The target is an NADP-dependent oxidoreductase domain-containing protein.

Target sequence: MSTAERLHETDTVRILYGTAWKKERSARLTKLALGEGFRGIDTANQPKHYSESLVGAAVAEFLASGQGSRDDIFLQTKFTHVNGQSATDIPYDPNVPVAQQVDQSFNSSLEHLRTTYIDSYVLHGPSVGGPALGPKDWEVWRVMERLKKEGKVKSLGISNVPPKTLPFPLVAQYYK

Starting nanobody, numbered sequentially like the target: EVQLVESGGGLVQAGGSLRLSCVASGIDVSDSGMAWYRQPPGNERDWVATISPLGTEYADSVKGRFTVSRDNAKNTLYLQMNSLEPEDTATYYCWDYGDEIWGQGTLVTVSS

Here is the predicted structure of the unmutated complex.
Amino acid sequence: MSTAERLHETDTVRILYGTAWKKERSARLTKLALGEGFRGIDTANQPKHYSESLVGAAVAEFLASGQGSRDDIFLQTKFTHVNGQSATDIPYDPNVPVAQQVDQSFNSSLEHLRTTYIDSYVLHGPSVGGPALGPKDWEVWRVMERLKKEGKVKSLGISNVPPKTLPFPLVAQYYK
Amino acid sequence: EVQLVESGGGLVQAGGSLRLSCVASGIDVSDSGMAWYRQPPGNERDWVATISPLGTEYADSVKGRFTVSRDNAKNTLYLQMNSLEPEDTATYYCWDYGDEIWGQGTLVTVSS
Repeated sequence: MSTAERLHETDTVRILYGTAWKKERSARLTKLALGEGFRGIDTANQPKHYSESLVGAAVAEFLASGQGSRDDIFLQTKFTHVNGQSATDIPYDPNVPVAQQVDQSFNSSLEHLRTTYIDSYVLHGPSVGGPALGPKDWEVWRVMERLKKEGKVKSLGISNVPPKTLPFPLVAQYYK
Repeated sequence: EVQLVESGGGLVQAGGSLRLSCVASGIDVSDSGMAWYRQPPGNERDWVATISPLGTEYADSVKGRFTVSRDNAKNTLYLQMNSLEPEDTATYYCWDYGDEIWGQGTLVTVSS
């Protein structure tokens, strides 16, 4: 079936703590969320709105405390196209082909999150227009599929953010 | 709070021109990519143009007729539409890639 199908189905993972817009507070707030029983953490390699490395630090501290293991935690992160990045803070080389941008961003996410694998890797919205994915989006998706085949990612997703009344073809296929 | 407000729509004859504005608040229009989309009556929303730090891109159907630009001092995104055709009739929306937010839209009707 489609790789966009939901592939990870535990009750403890259905509720994700979102870390967008938390910035410098990300470590403290992620640590508090884990302490309150959250086991799913959503972040992105998009410095404009996320502090992925601080999330990683909080998760690492939680694991070191002995309160859980890596497989108890569902980590979601995202590749964000250059259009969604701040011009002054792009976490990969925007001048290389998109496939290389994805590899750079993914490796950066592994370093930030201090892990060898990601539970869910999401294409964070389309590159440029059309009612469907464009050529650059399919290049990104093919790299994501390879990362999954290599065992570095367990599940893939696509984030589509139009309001329900807006007909975008992309849908995040990932948890309720 | 981030907000986008489109304006400048209206009724215009084929061959005419309009300039649409998208005034942003809570964000800086020059920081990340922004775009114009349009939704023709009874149809899906289509991409029109994108402006980003890497430049501009246009849908084939509007190349040479439409120009996207930004005025950083007014925190406003523009779409200059020239040589309008009846097929350009749609509700036009601005989109902020960085914050993943839409405006409420402005209607453009091109007659005859």

Every structure described here is a computed model, and every binding outcome is a prediction drawn from such models rather than a measurement.

## Round 1: Ser52Tyr + Tyr97Leu

In the starting nanobody, our first incumbent, Ser52 in CDR2 hydrogen-bonds to target Asn83, and Tyr97 in CDR3 rests against that same residue. What happens with tyrosine at 52 and leucine at 97?

The pair is strongly disfavored by the calculation. The variant cannot be placed reliably on the target, so its contacts are unknown. Disturbing two partners of Asn83 together may be too much.

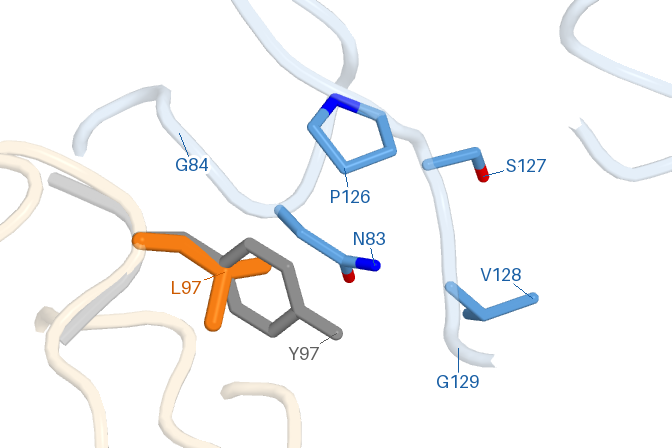
Tyr97Leu, overlaid on the earlier pose near target Asn83 and Val128, with the old side chain gray, the new one orange and target residues blue. These views use one predicted model apiece and draw its polar contacts as dashes; the text counts only contacts that most of the models share.

## Round 2: Glu57Leu + Tyr97Gln

Glu57 in CDR2 only grazes target Val128 and Lys136. Can it become leucine while glutamine takes over from Tyr97 against target Asn83?

This is computed to be very unfavorable, and no dependable pose emerges. With Glu57 so lightly engaged, the lost aromatic ring is the likelier cause, though neither replacement is tested alone.

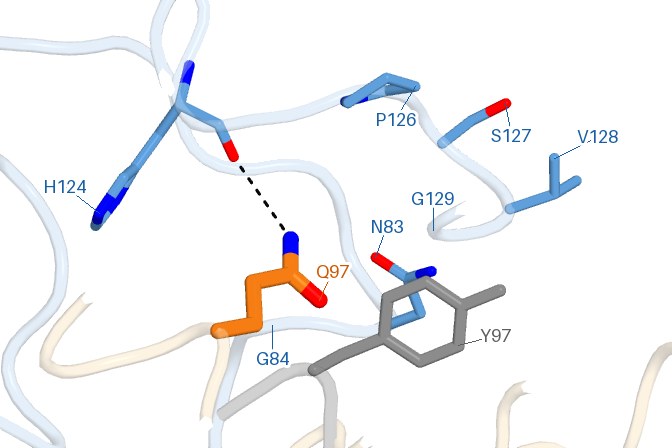
Tyr97Gln beside target Asn83, His124 and Val128.

## Round 3: Ser52Thr + Tyr97Pro

How does the design fare when Ser52 and Tyr97, both in contact with target Asn83, become threonine and proline?

The calculation heavily disfavors it and leaves its placement uncertain. Threonine keeps a hydroxyl, whereas proline removes the aromatic ring and constrains the backbone, which could distort CDR3.

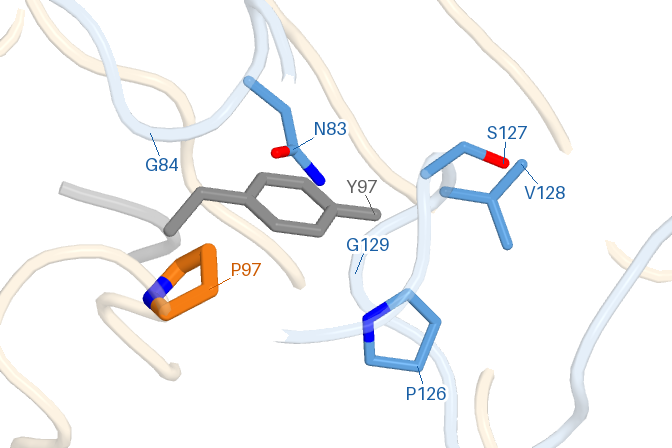
Tyr97Pro near target Asn83, Gly84 and Pro126.

## Round 4: Pro53Phe + Glu100Asp

Pro53 in CDR2 lies against target Ala87, while Glu100 in CDR3 touches and hydrogen-bonds to target His124. What comes of enlarging the first and shortening the second?

The result is computed to be unfavorable. Phe53 reaches target Val82, Ala87 and Ile90, and binder Tyr97 gains contacts too, but Asp100 leaves His124 for target Asn160. Losing His124 may outweigh the added packing.

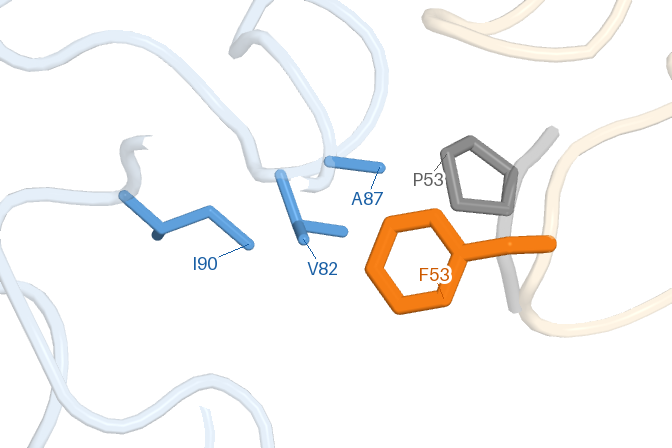
Pro53Phe among target Val82, Ala87 and Ile90.

## Round 5: Asp31Ser + Leu54Ile

Asp31 in CDR1 forms a salt bridge with target Lys48, hydrogen-bonds to Ser86 and pairs backbones with Ala87. Leu54 in CDR2 leans on target Val82. Can serine and isoleucine fill their places?

They are disfavored by the calculation, which finds no trustworthy binding arrangement. Serine has no charge to offer Lys48, a plausible cost, although isoleucine's different branching could also matter.

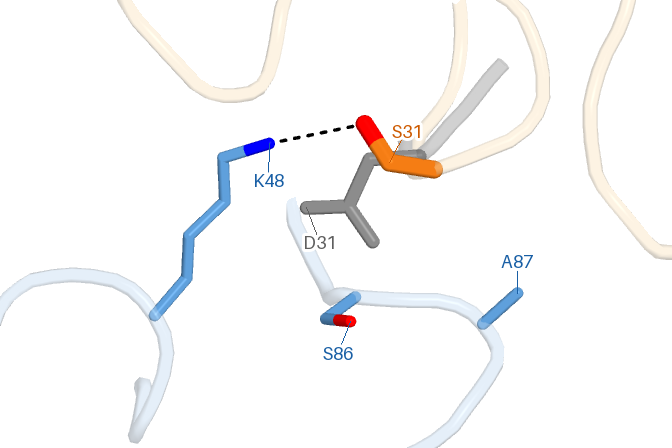
Asp31Ser next to target Lys48, Ser86 and Ala87.

## Round 6: Ser30Gly + Glu100Arg

Ser30 in CDR1 has no lasting contact with the target, and Glu100 bonds to target His124. What follows from removing one side chain and reversing the other's charge?

The change is computed to be favorable, and this variant becomes the incumbent. Arg100 hydrogen-bonds to both the side chain and backbone of His124 and lies against it and target Asn160. Binder Asp31 adds a bond to the backbone of target Ala87, and binder Tyr97 meets target Ser127. Arginine's reach and hydrogen-bond donors probably suit this spot, though Gly30, still without steady contact, might help by loosening CDR1.

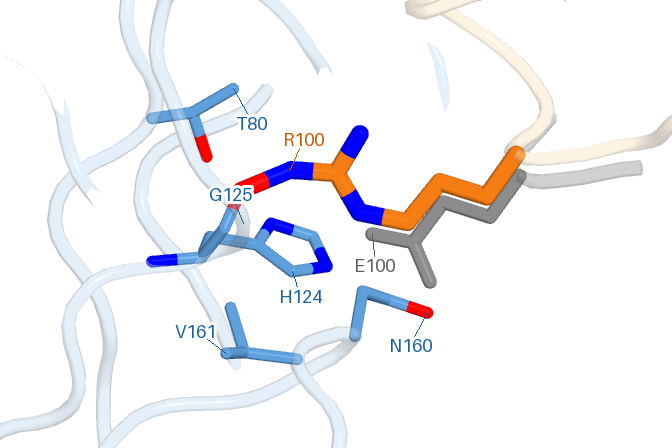
Glu100Arg alongside target His124, Gly125 and Asn160.

## Round 7: Asp31Leu + Thr50Gln

Asp31 engages target Lys48, Ser86 and Ala87, whereas Thr50 in CDR2 just brushes target Asn83 and Val128. How do leucine at 31 and glutamine at 50 compare?

The calculation disfavors them. Leu31 retains only the backbone pairing with Ala87, and Gln50 stays marginal. New contacts elsewhere, including binder Pro53 against target Ile90, apparently cannot make up for the aspartate's salt bridge and hydrogen bonds.

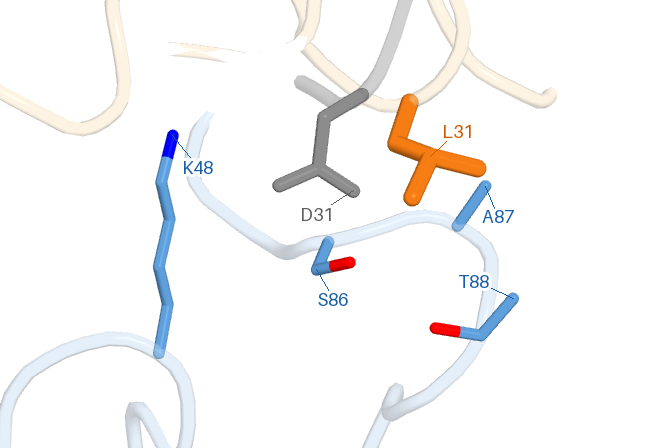
Asp31Leu with target Lys48, Ser86 and Ala87.

## Round 8: Leu54Tyr + Arg100Gly

Leu54 touches target Val82, and Arg100 spans target His124 and Asn160. What is the balance when 54 gains a ring and 100 becomes glycine?

On balance the pair is computed to be unfavorable. Tyr54 spreads across target Val82, Ile90 and Pro94, but Gly100 holds no steady contact. The missing arginine side chain seems the likely cost.

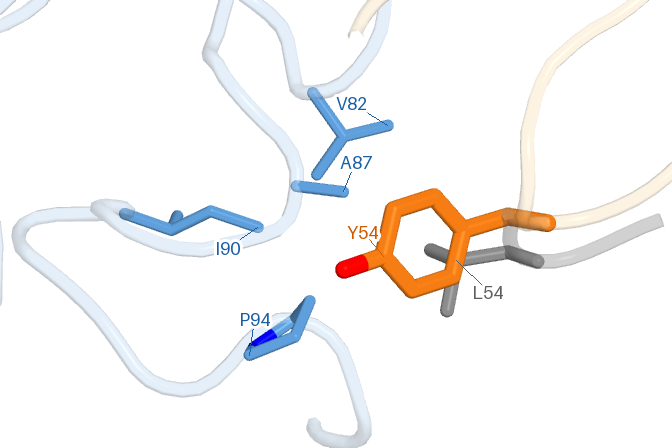
Leu54Tyr near target Val82, Ile90 and Pro94.

## Round 9: Asp31Trp + Gly98Gln

Asp31 pairs with target Lys48, and the backbone of Gly98 in CDR3 hydrogen-bonds to target Gln46 and His49. How does this target loop receive two larger residues?

They are sharply disfavored by the calculation, and the model settles on no convincing complex. Lost charge pairing, crowding or reduced backbone freedom could each contribute.

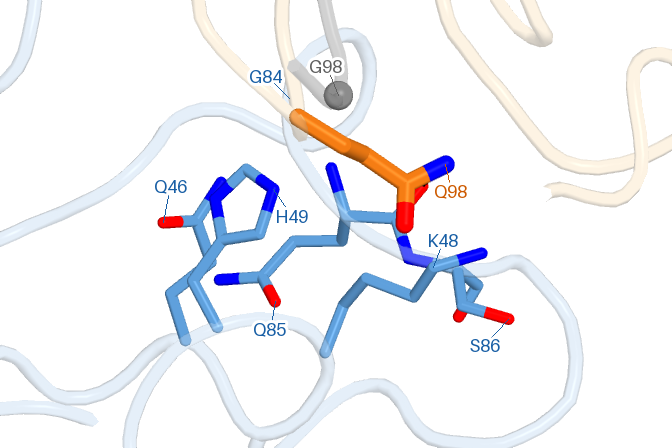
Gly98Gln beside target Gln46, Lys48 and His49.

## Round 10: Gly30Ser + Ser52Asn

In the incumbent, Gly30 has no steady partner and Ser52 only skims target Asn83. Does restoring serine at 30 and placing an amide at 52 shift the prediction?

The pair is computed to be about neutral, so the incumbent stays. Asn52 hydrogen-bonds to Asn83, and Ser30 grazes target Ala87. Meanwhile the binder loses hydrogen bonds to target Ala87 and Gln46 and some packing against Gly129, so gains and losses may cancel.

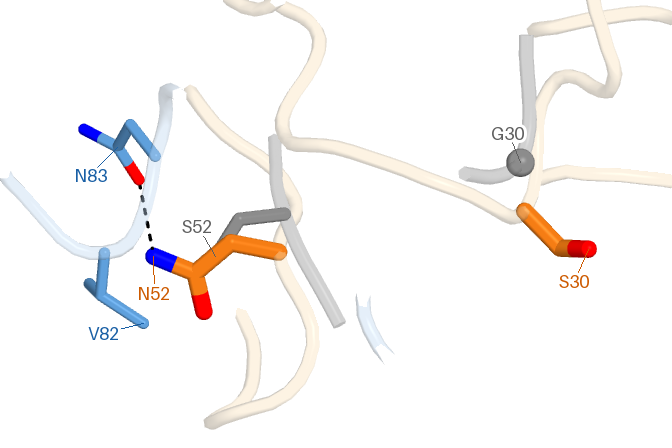
Gly30Ser + Ser52Asn, shown with target Val82 and Asn83.

## Round 11: Asp31Leu + Arg100Gln

Asp31 holds target Lys48, Ser86 and Ala87, and Arg100 holds target His124 and Asn160. What if both become uncharged?

The computed effect is strongly unfavorable. Leu31 again keeps only its backbone bond to Ala87, while Gln100 hydrogen-bonds to both His124 and Asn160. The lost aspartate is a likely cause, but the contacts do not explain why the setback exceeds that of round 7.

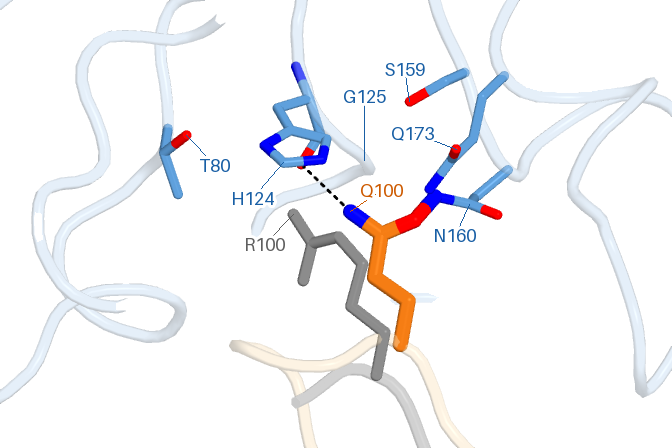
Arg100Gln near target His124, Ser159 and Asn160.

## Round 12: Leu54Tyr + Arg100Lys

Leu54 sits against target Val82, and Arg100 against target His124 and Asn160. How does tyrosine at 54 fare with lysine at 100?

The calculation neither favors nor disfavors the pair, and neither replacement is kept. Tyr54 again covers target Val82, Ile90 and Pro94, while Lys100 preserves the packing and the bond to the His124 backbone. This variant differs from round 8 only at position 100, so lysine is predicted to serve better than glycine, probably because it still reaches the target.

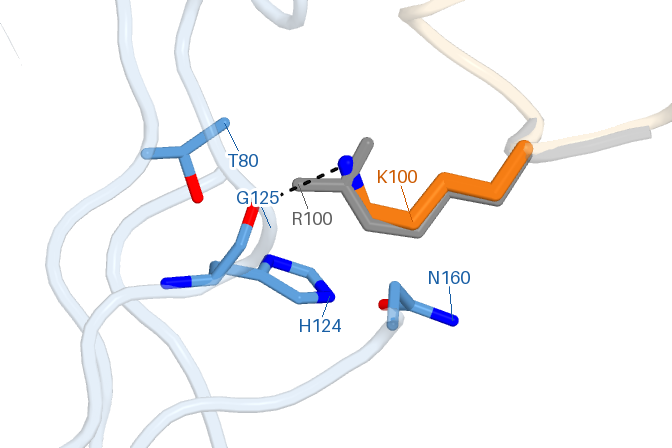
Arg100Lys next to target His124 and Asn160.

## Round 13: Ser52Asn + Pro53Ile

Ser52 lightly touches target Asn83, and its neighbor Pro53 rests on target Ala87. What do asparagine and isoleucine do side by side in CDR2?

Together they are strongly favored by the calculation, and both pass into the new incumbent. Asn52 hydrogen-bonds to Asn83, and Ile53 contacts both Ala87 and target Pro94. Some contacts lapse, namely those of binder Tyr97, Gly98 and Arg100 with target Ser127, Gln46 and the His124 side chain, respectively.

Asn52 brings no net gain alongside Ser30 in round 10, which suggests that isoleucine's nonpolar reach, or release from proline's rigidity, matters here. The two replacements may also depend on each other.

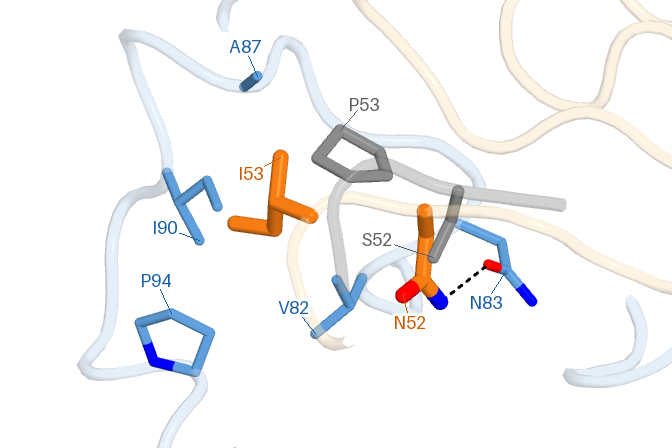
Ser52Asn + Pro53Ile among target Asn83, Ala87 and Pro94.

## Round 14: Tyr97Met + Arg100Thr

Tyr97 now lies against target Asn83 and Val128, while Arg100 bonds to the backbone of target His124 and touches Asn160. Can methionine and threonine do the same work?

This combination is computed to be unfavorable. Met97 keeps both of the tyrosine's partners, but Thr100 has no persistent contact. Threonine is probably too short, although a cost from losing the ring cannot be excluded.

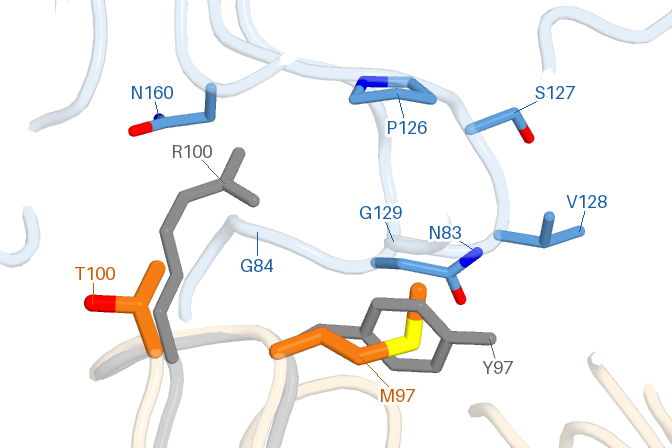
Tyr97Met + Arg100Thr with target Asn83, Val128 and Asn160.

## Round 15: Gly98Met + Arg100Thr

Gly98 bonds through its backbone to target His49, and Arg100 reaches target His124 and Asn160. What happens when threonine at 100 comes with methionine at 98?

The variant is disfavored by the calculation. Met98 keeps the backbone bond and nestles against target Lys48, His49, Gly84 and Ser86. However, Thr100 again lacks a steady partner, and binder Ser32 loses its bond to the backbone of target Gln85. The added packing appears not to repay those losses.

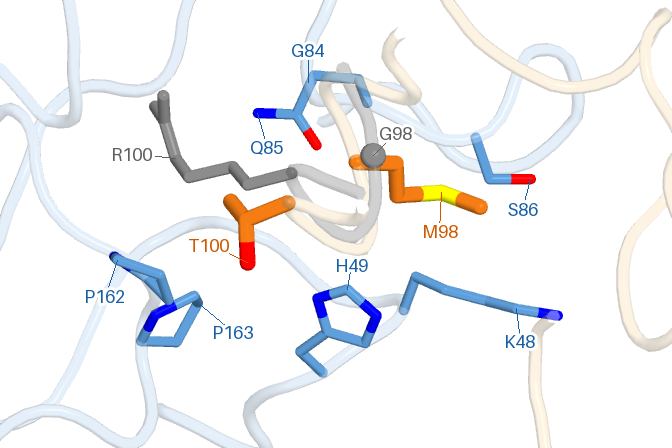
Gly98Met + Arg100Thr near target Lys48, His49, Ser86 and Pro162.

## Round 16: Leu54Phe + Tyr97Arg

Leu54 now contacts target Val82 and Pro94, and Tyr97 contacts target Asn83 and Val128. How do an aromatic ring at 54 and a positive charge at 97 fit?

They are computed to be highly unfavorable, with no reliable pose to inspect. A charge beside nonpolar Val128 may be costly, but the share due to Phe54 is unknown.

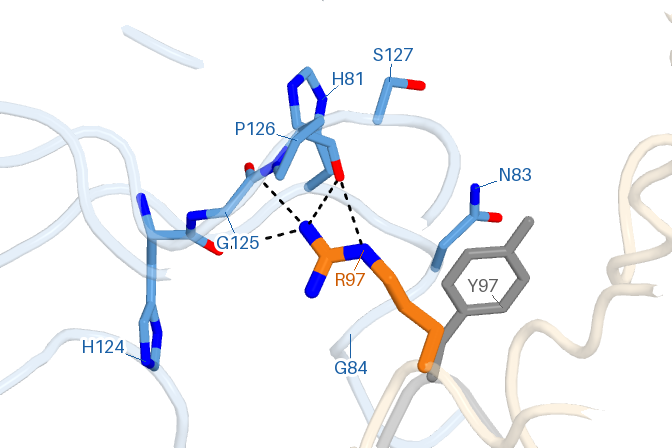
Tyr97Arg beside target Asn83, His124 and Ser127.

## What the predictions favor

The best design is the incumbent from round 13, carrying Ser30Gly + Ser52Asn + Pro53Ile + Glu100Arg. The calculation strongly favors it over the starting nanobody and models its interface with confidence.

Final sequence: EVQLVESGGGLVQAGGSLRLSCVASGIDVGDSGMAWYRQPPGNERDWVATINILGTEYADSVKGRFTVSRDNAKNTLYLQMNSLEPEDTATYYCWDYGDRIWGQGTLVTVSS

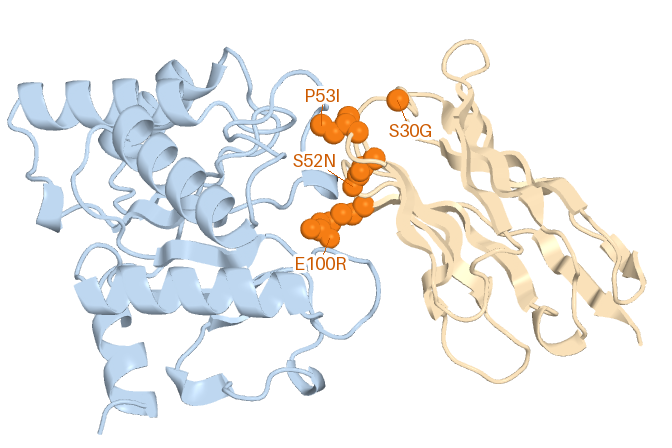
The whole final complex, with the target pale blue, the binder pale orange and side chains that differ from the start as orange spheres.

Because replacements come in pairs, most preferences for single positions are inferences. In CDR1, the predictions favor aspartate at 31, pairing with target Lys48 and hydrogen-bonding to Ser86 and Ala87. In CDR2, they favor an amide at 52 for target Asn83 together with a branched nonpolar residue at 53 for target Ala87 and Pro94. Leucine suffices at 54, where larger rings show no net benefit. In CDR3, they favor tyrosine at 97, glycine at 98 and a long, positively charged side chain at 100 that reaches the backbone of target His124.

Several unchanged binder residues support the modeled interface. Asp99 meets target Trp21 and His49, Glu57 forms a salt bridge with target Lys136, and framework Tyr37 and Trp47 cover target Gly129 and Val128.

The predictions argue against removing the acid at 31, replacing the tyrosine at 97 or putting a short residue at 100. Extra packing elsewhere does not rescue the variants that give up their hold on target Lys48 or His124.